# Nanobody design against a Lysobacter arseniciresistens HTH HARE-type domain

The target is an HTH HARE-type domain-containing protein from Lysobacter arseniciresistens, possibly just one domain of it.

Target sequence: MGQPPTIQQRVVDIATALVKKRPDGARFIDIELAVLKVMPDINRNTLRGALNRFGNNLPQGIIRPARGLYVTPDAWAKRDKTKPVPWRVDRQREK

The site is helical, with a hydrophobic patch (I14, A17, L18, A34, V38) alongside charged residues (R10, D13, K21, K37). The binder is a 113-residue nanobody, numbered sequentially rather than by an antibody scheme. All structures and binding outcomes here are computed, and none has been tested experimentally.

Starting design: QVQLVESGGGLVQPGRSLRLSCAASGYLFAIMDIAWYRQAPGKQRELVASITDDGSTNYADSVKGRFTISRDNGKNTVYLQMNSLKPEDTAVYYCNVLDSDYWGQGTQVTVSS

Structure prediction before any mutation:
Amino acid sequence: MGQPPTIQQRVVDIATALVKKRPDGARFIDIELAVLKVMPDINRNTLRGALNRFGNNLPQGIIRPARGLYVTPDAWAKRDKTKPVPWRVDRQREK
Amino acid sequence: QVQLVESGGGLVQPGRSLRLSCAASGYLFAIMDIAWYRQAPGKQRELVASITDDGSTNYADSVKGRFTISRDNGKNTVYLQMNSLKPEDTAVYYCNVLDSDYWGQGTQVTVSS
């Protein structure tokens, strides 16, 4: 019989679900916004702590190949290596 | 973990409507992308419609203009409104969290005279 998930486990679950559904991975801000979408009333200090622990103790199946970018190993291996790292794509996009 | 339960299937005459519901358990619904698939006997399961967590939708060509997918995050539920039903729509309809092994048990839709 399982215990209810802790706040930390919920953050890990949210981040994992988000990263896995995105072929280009997720940025830190995307994870933060996803946590707020699921838990809009979370205490700010609790949120910050949980995100810091997530970043320092990445779950199996998620890697951080660049600052602020979280991706699955499979997605990273299959990436288009001729393109910029995705964490800056929308800020670096030019016509 | 996520559990998905479909409901709303039934036997209806051609031209009638049904609304399917997919109720999700758990706290991750708001960030899930959800799809409806269907499988007729002897056929492969096929995508019918999908809806992203931000509300973007996609439809199979065979159902465009007749089916509408929607979501209500307050009720943890995704709907498939099926209008102008045809015998070809007869199938078991499943909801699924996209890119996952999370499937419902299915609900039967039969369109027959």

In the binder's CDR1, Y27 lies against target P5, R10 and D13 and hydrogen-bonds to D13. Binder L28 contacts D13 and I14, and A30 contacts K37. Binder I31 rests on I14, A34 and V38, with a backbone hydrogen bond to K21, while D33 forms a salt bridge with K21. In CDR2, D53 bridges to both K21 and K37 and has a backbone hydrogen bond with K37. Substitutions are always in the binder, and the starting design is the first running best.

Variant 1. Y27R with D33K has far lower predicted affinity than the running best. No reliable pose emerges, so only the original contacts can guide an explanation. Both new side chains are positive, and they replace residues beside target R10 and K21, making charge repulsion a plausible cause.

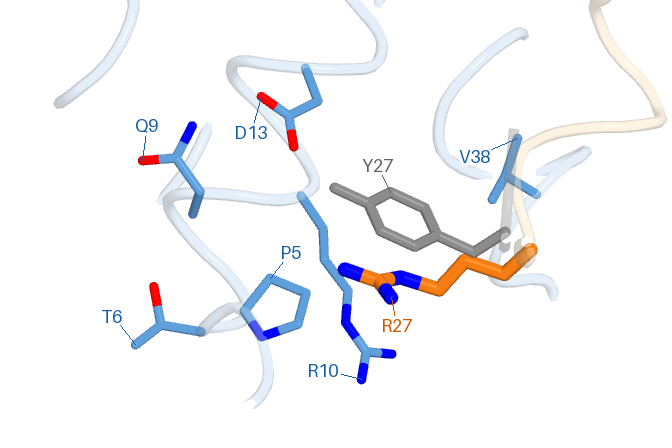
Y27R laid onto the earlier design's pose near target P5, R10 and D13, with the old side chain gray, the new one orange and target residues blue. The close-ups each come from a single predicted structure, whose polar contacts are dashed; some don't hold up in repeat predictions, and the text doesn't count them.

Variant 2. The L28Y, I31L, D54F variant is predicted to bind far worse, and its placement is uncertain. Binder L28 and I31 share target I14, while D54 only grazes K37. A bulky tyrosine and a differently branched leucine may fit the hydrophobic patch poorly, though the three effects cannot be separated.

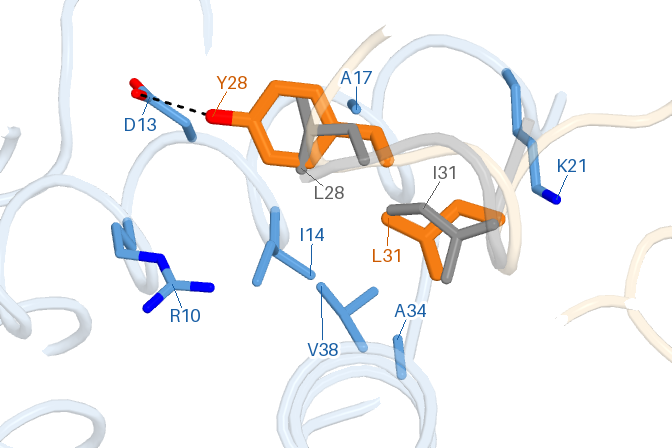
I31L and L28Y with target D13, I14, A34 and V38.

Variant 3. The affinity prediction for D33K with D53Y is a large decline from the running best. The model gives no dependable complex. The pair removes both carboxylates that bridge to target K21, along with the salt bridge to K37, and puts a like charge where a partner for lysine used to be.

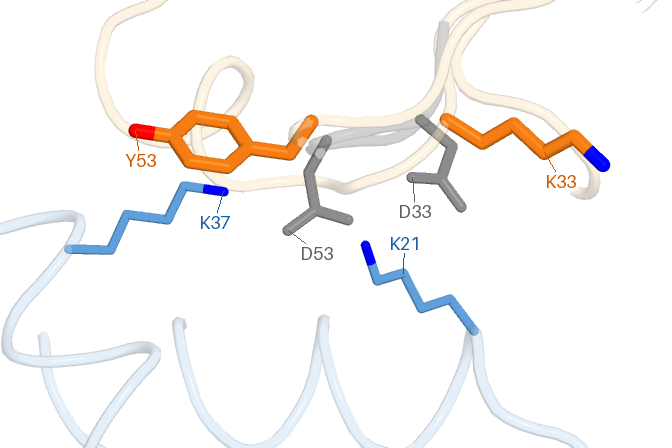
D53Y and D33K laid onto the earlier design's pose, beside target K21 and K37.

Variant 4. With A30L, D53V and D54N, the binder is expected to bind much less tightly, and its pose is unresolved. All three original residues touch target K37. Valine cannot reproduce the salt bridges of D53, and asparagine removes a neighboring negative charge. That loss is a likely explanation, and the leucine cannot be judged separately.

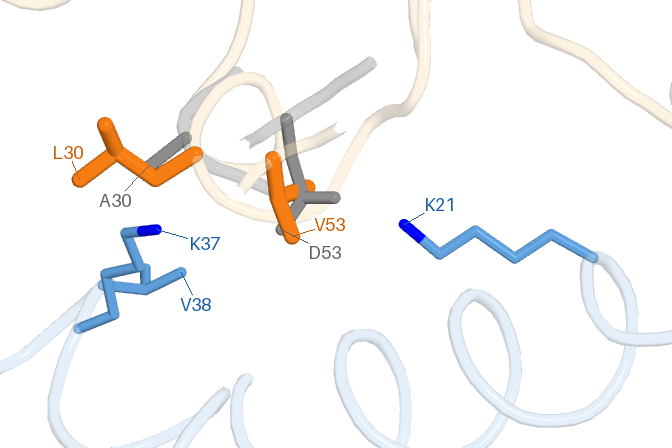
D53V and A30L with target K21, K37 and V38.

Variant 5. Y27W, I31M and D53Y together give far lower predicted affinity, with no trustworthy pose. Tryptophan lacks the hydroxyl of the tyrosine that hydrogen-bonds to target D13, methionine is more flexible than the isoleucine on the hydrophobic patch, and Y53 has no charge to offer K21 or K37. Any of these could contribute.

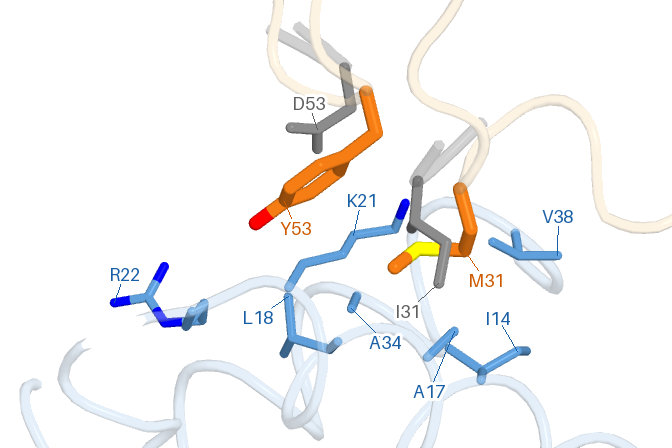
I31M and D53Y with target I14, K21, A34 and V38.

Variant 6. The Y27N, L28Y variant is predicted to bind far worse and cannot be placed with confidence. Both binder aspartates that form salt bridges remain, so they are apparently not sufficient alone. Asparagine offers less surface to target P5 and R10, while tyrosine may crowd the space that L28 fills beside D13 and I14.

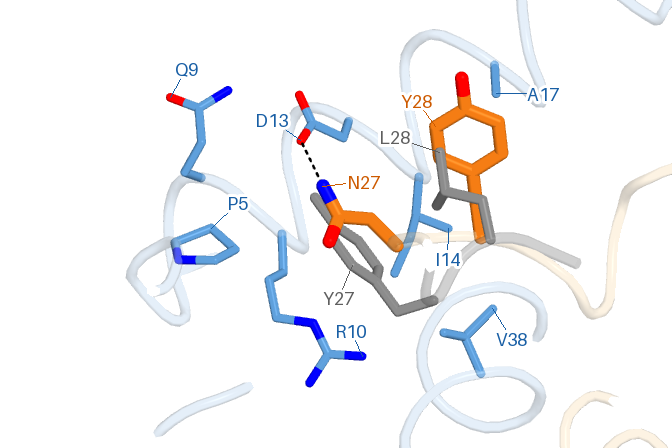
Y27N and L28Y with target P5, R10, D13 and I14.

Variant 7. For Y27W with L28H, the affinity prediction falls steeply from the running best. The binding geometry is again uncertain. The larger ring at binder position 27 may not sit against target P5 and R10 as tyrosine does, and polar histidine is probably a poorer partner than leucine for I14.

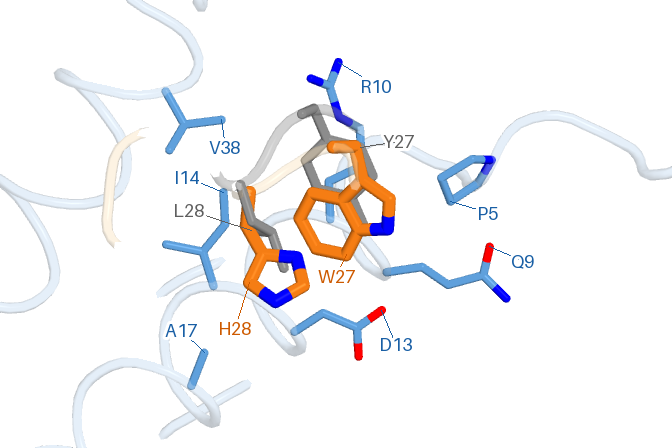
Y27W and L28H with target P5, R10, D13 and I14.

Variant 8. With A30G and D33N, the binder is expected to bind much less tightly, and no convincing pose is found. These are small changes in size. However, glycine removes the methyl group beside target K37 and may loosen the loop, while asparagine keeps the shape of aspartate but loses the charge that pairs with K21.

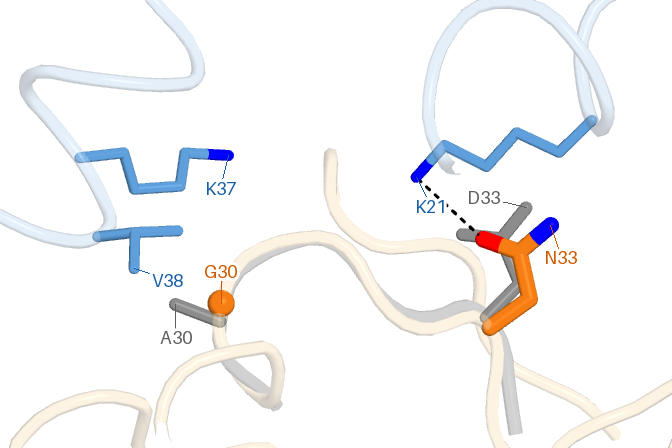
A30G and D33N with target K21, K37 and V38.

Variant 9. The combination of I31L, D53E and D99S has lower predicted affinity than the running best, a clear drop though milder than the preceding ones. Its pose is unreliable. Glutamate retains the charge facing target K21 and K37 but reaches farther, and leucine changes the shape presented to I14, A34 and V38, suggesting that geometry matters too. Binder D99, in CDR3, only brushes K21 beforehand.

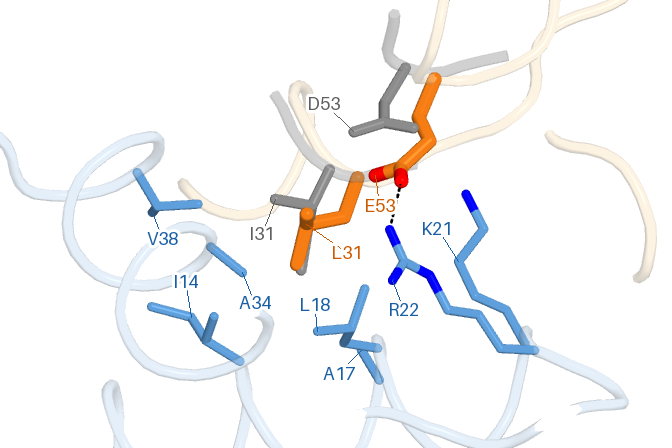
I31L and D53E with target I14, K21, A34 and V38.

Variant 10. The A30Q, D33Y variant is predicted to bind far worse, without a well-defined complex. Glutamine puts a longer polar chain beside target K37, and tyrosine replaces a salt bridge partner of K21 with a large neutral ring. The lost charge is a suspect shared with variant 8.

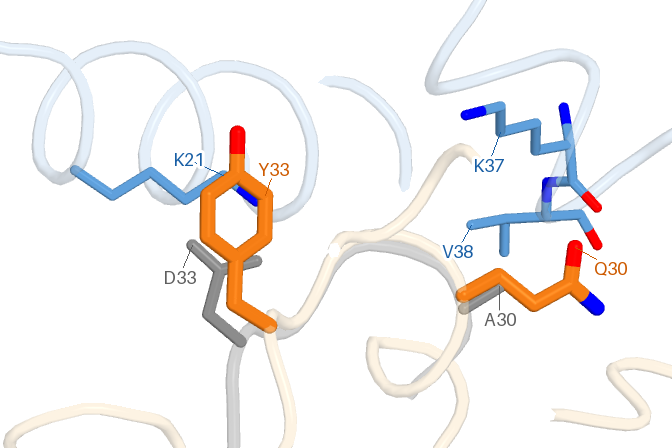
A30Q and D33Y with target K21, K37 and V38.

Variant 11. The affinity prediction for Y27I with D53E is a large decline from the running best, and the pose is in doubt. The isoleucine side chain can neither hydrogen-bond to target D13 nor pair with R10. Glutamate at binder position 53 may also overshoot the spot where aspartate reaches both lysines.

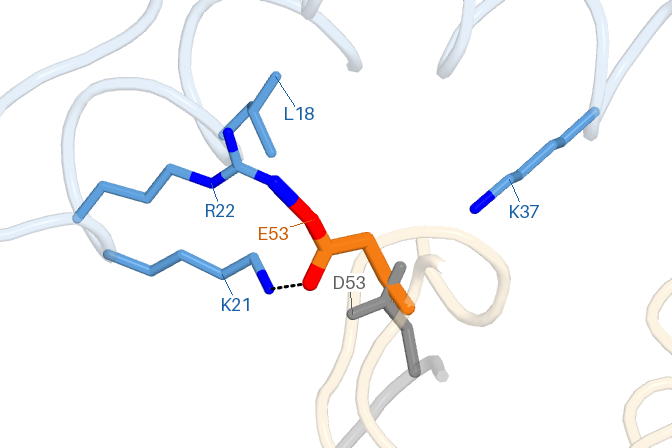
D53E with target L18, K21, R22 and K37.

Variant 12. With Y27E, A30L and M32E, the binder is expected to bind more tightly. Binder E27 trades the tyrosine's contacts with target P5 and D13 for a salt bridge to R10 and packing against V38. Binder L30 also reaches V38 and makes a backbone hydrogen bond with K37, where alanine simply packed. Binder E32 lightly touches A17 and K21, whereas methionine had no steady contact.

Pairing the arginine and covering the valine are plausible gains, although none of the substitutions is isolated. A30L also appears in variant 4, which suggests that the accompanying changes caused that drop. All three substitutions carry forward in the new running best.

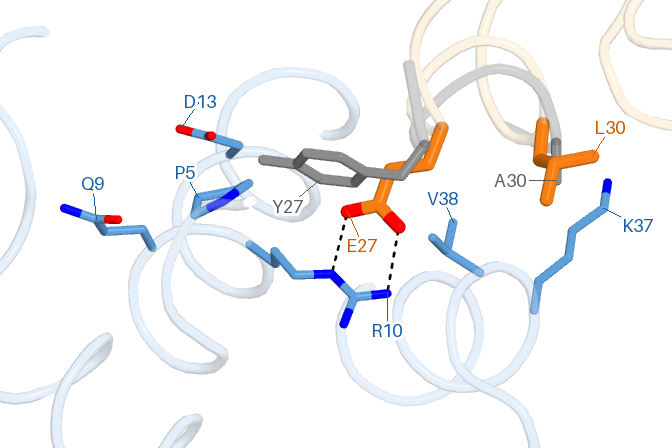
Y27E and A30L with target P5, R10, D13, K37 and V38.

Variant 13. L28I, L30M and D33N together give far lower predicted affinity than the new running best. No dependable pose remains. The first two substitutions stay hydrophobic but reshape the side chains against target I14 and V38. The third again removes a charge facing K21, which may matter more.

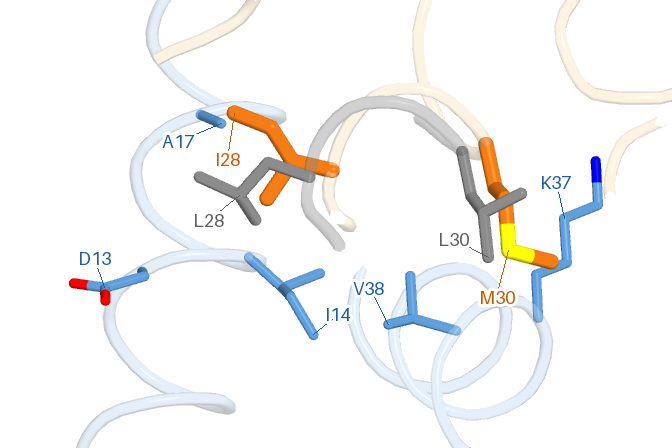
L28I and L30M with target D13, I14, K37 and V38.

Variant 14. The L28F, L30R, D33E variant is predicted to bind far worse, and its placement is unsettled. Phenylalanine adds bulk at target I14, and arginine brings a positive charge next to K37 in place of the leucine on V38. Keeping an acid at binder position 33 does not compensate, and its extra length may itself be a cost.

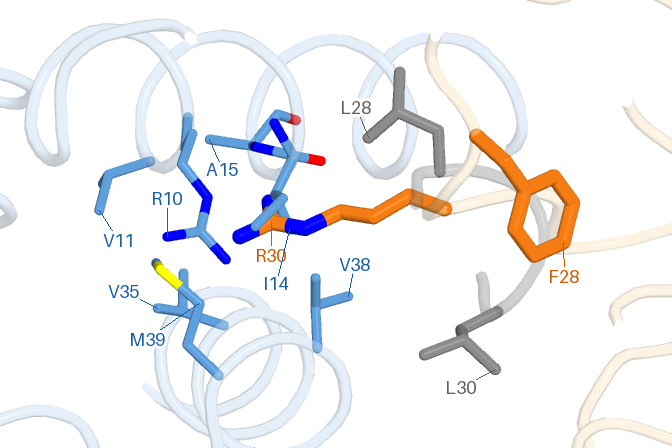
L28F and L30R laid onto the earlier design's pose, with target R10, I14, V35 and V38.

Variant 15. For E27Y, I34M and S56R, the affinity prediction declines from the running best. Binder Y27 recovers its original packing on target P5, R10 and D13 and its hydrogen bond to D13, but gives up the R10 salt bridge and the V38 contact. Binder positions 34 and 56 have no steady target contact before or after. This points to glutamate as the better residue at 27, though indirect effects of the other two remain possible.

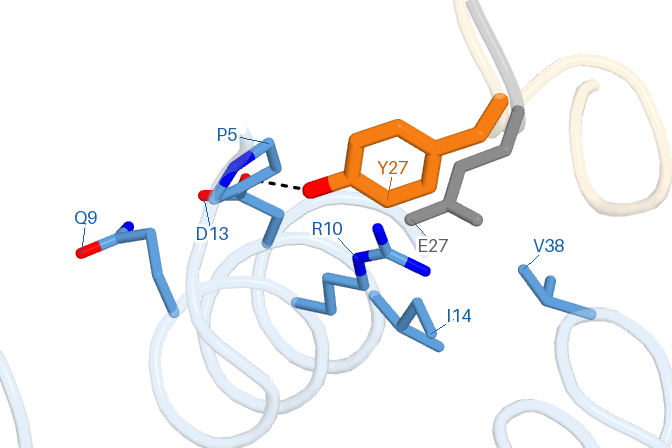
E27Y with target P5, R10, D13 and V38.

Variant 16. With E32H and D53Y, the binder is expected to bind much less tightly, and no credible pose is obtained. Binder E32 has only marginal contact with target A17 and K21, whereas D53 bridges to both K21 and K37. Losing D53 is the likelier cause, consistent with variants 3 and 5.

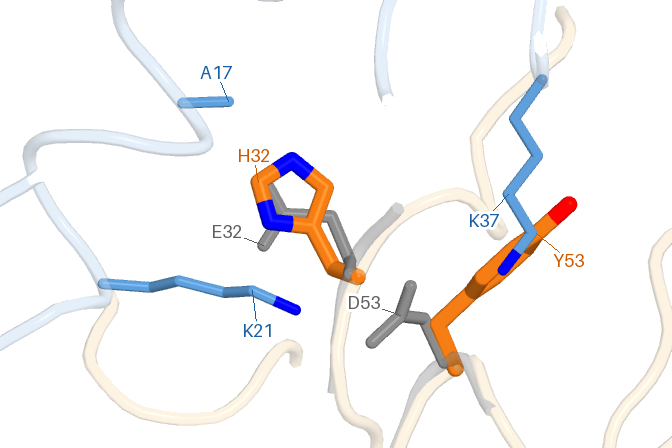
D53Y and E32H laid onto the earlier design's pose, with target A17, K21 and K37.

Variant 17. E32W with D99G has higher predicted affinity than the running best. Binder W32 only skims target A17 and K21, as glutamate did, and position 99 has no steady contact either way, so their own contacts do not explain the gain. The difference appears at binder I31, which adds packing on A17 and L18 and regains its starting contact with V38. One or both substitutions may help the loop settle onto the hydrophobic patch. Both are kept.

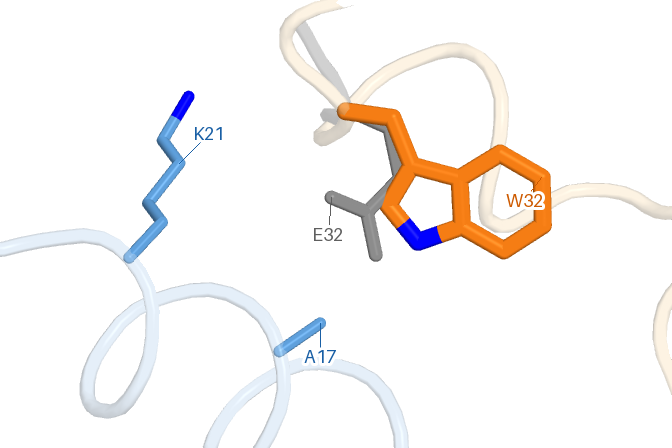
E32W with target A17 and K21.

Variant 17 is the best design overall, differing from the start by Y27E, A30L, M32W and D99G. Its predicted binding is far better than that of the starting design, although the modelled interface is only moderately confident.

Final design: QVQLVESGGGLVQPGRSLRLSCAASGELFLIWDIAWYRQAPGKQRELVASITDDGSTNYADSVKGRFTISRDNGKNTVYLQMNSLKPEDTAVYYCNVLGSDYWGQGTQVTVSS

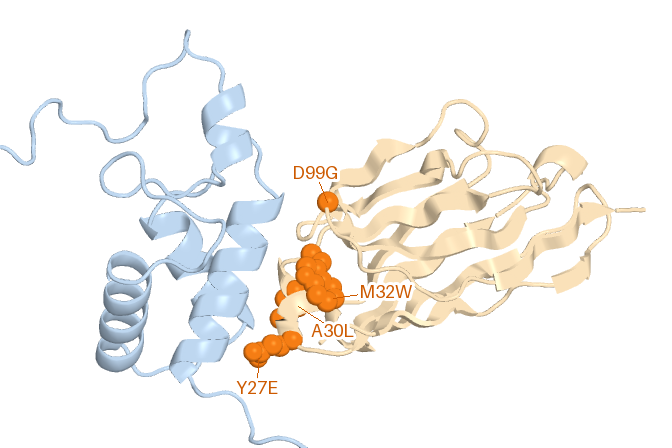
The final complex, with the target pale blue, the binder pale orange and side chains that differ from the start as orange spheres.

For this target, the predictions favor a hydrophobic CDR1 surface flanked by acids. Binder I31 is central, covering target I14, A17, L18, A34 and V38 and making a backbone hydrogen bond with K21. Leucines at binder positions 28 and 30 extend that packing to D13 and I14 on one side and V38 on the other. Among the acids, glutamate at 27 pairs with target R10, aspartate at 33 with K21, and aspartate at 53 with both K21 and K37. Binder position 32 is peripheral and accepts tryptophan, while 99 needs no side chain.

The predictions argue against placing positive charges beside the target's arginine and lysines, neutralizing binder D33 or D53, or putting rings at position 28. Every variant that alters binder L28, I31, D33 or D53 is predicted to bind worse, even when the replacement is conservative. Since these substitutions always come with others, the individual preferences are inferred, but the pattern favors keeping both the chemistry and the shape of those four side chains.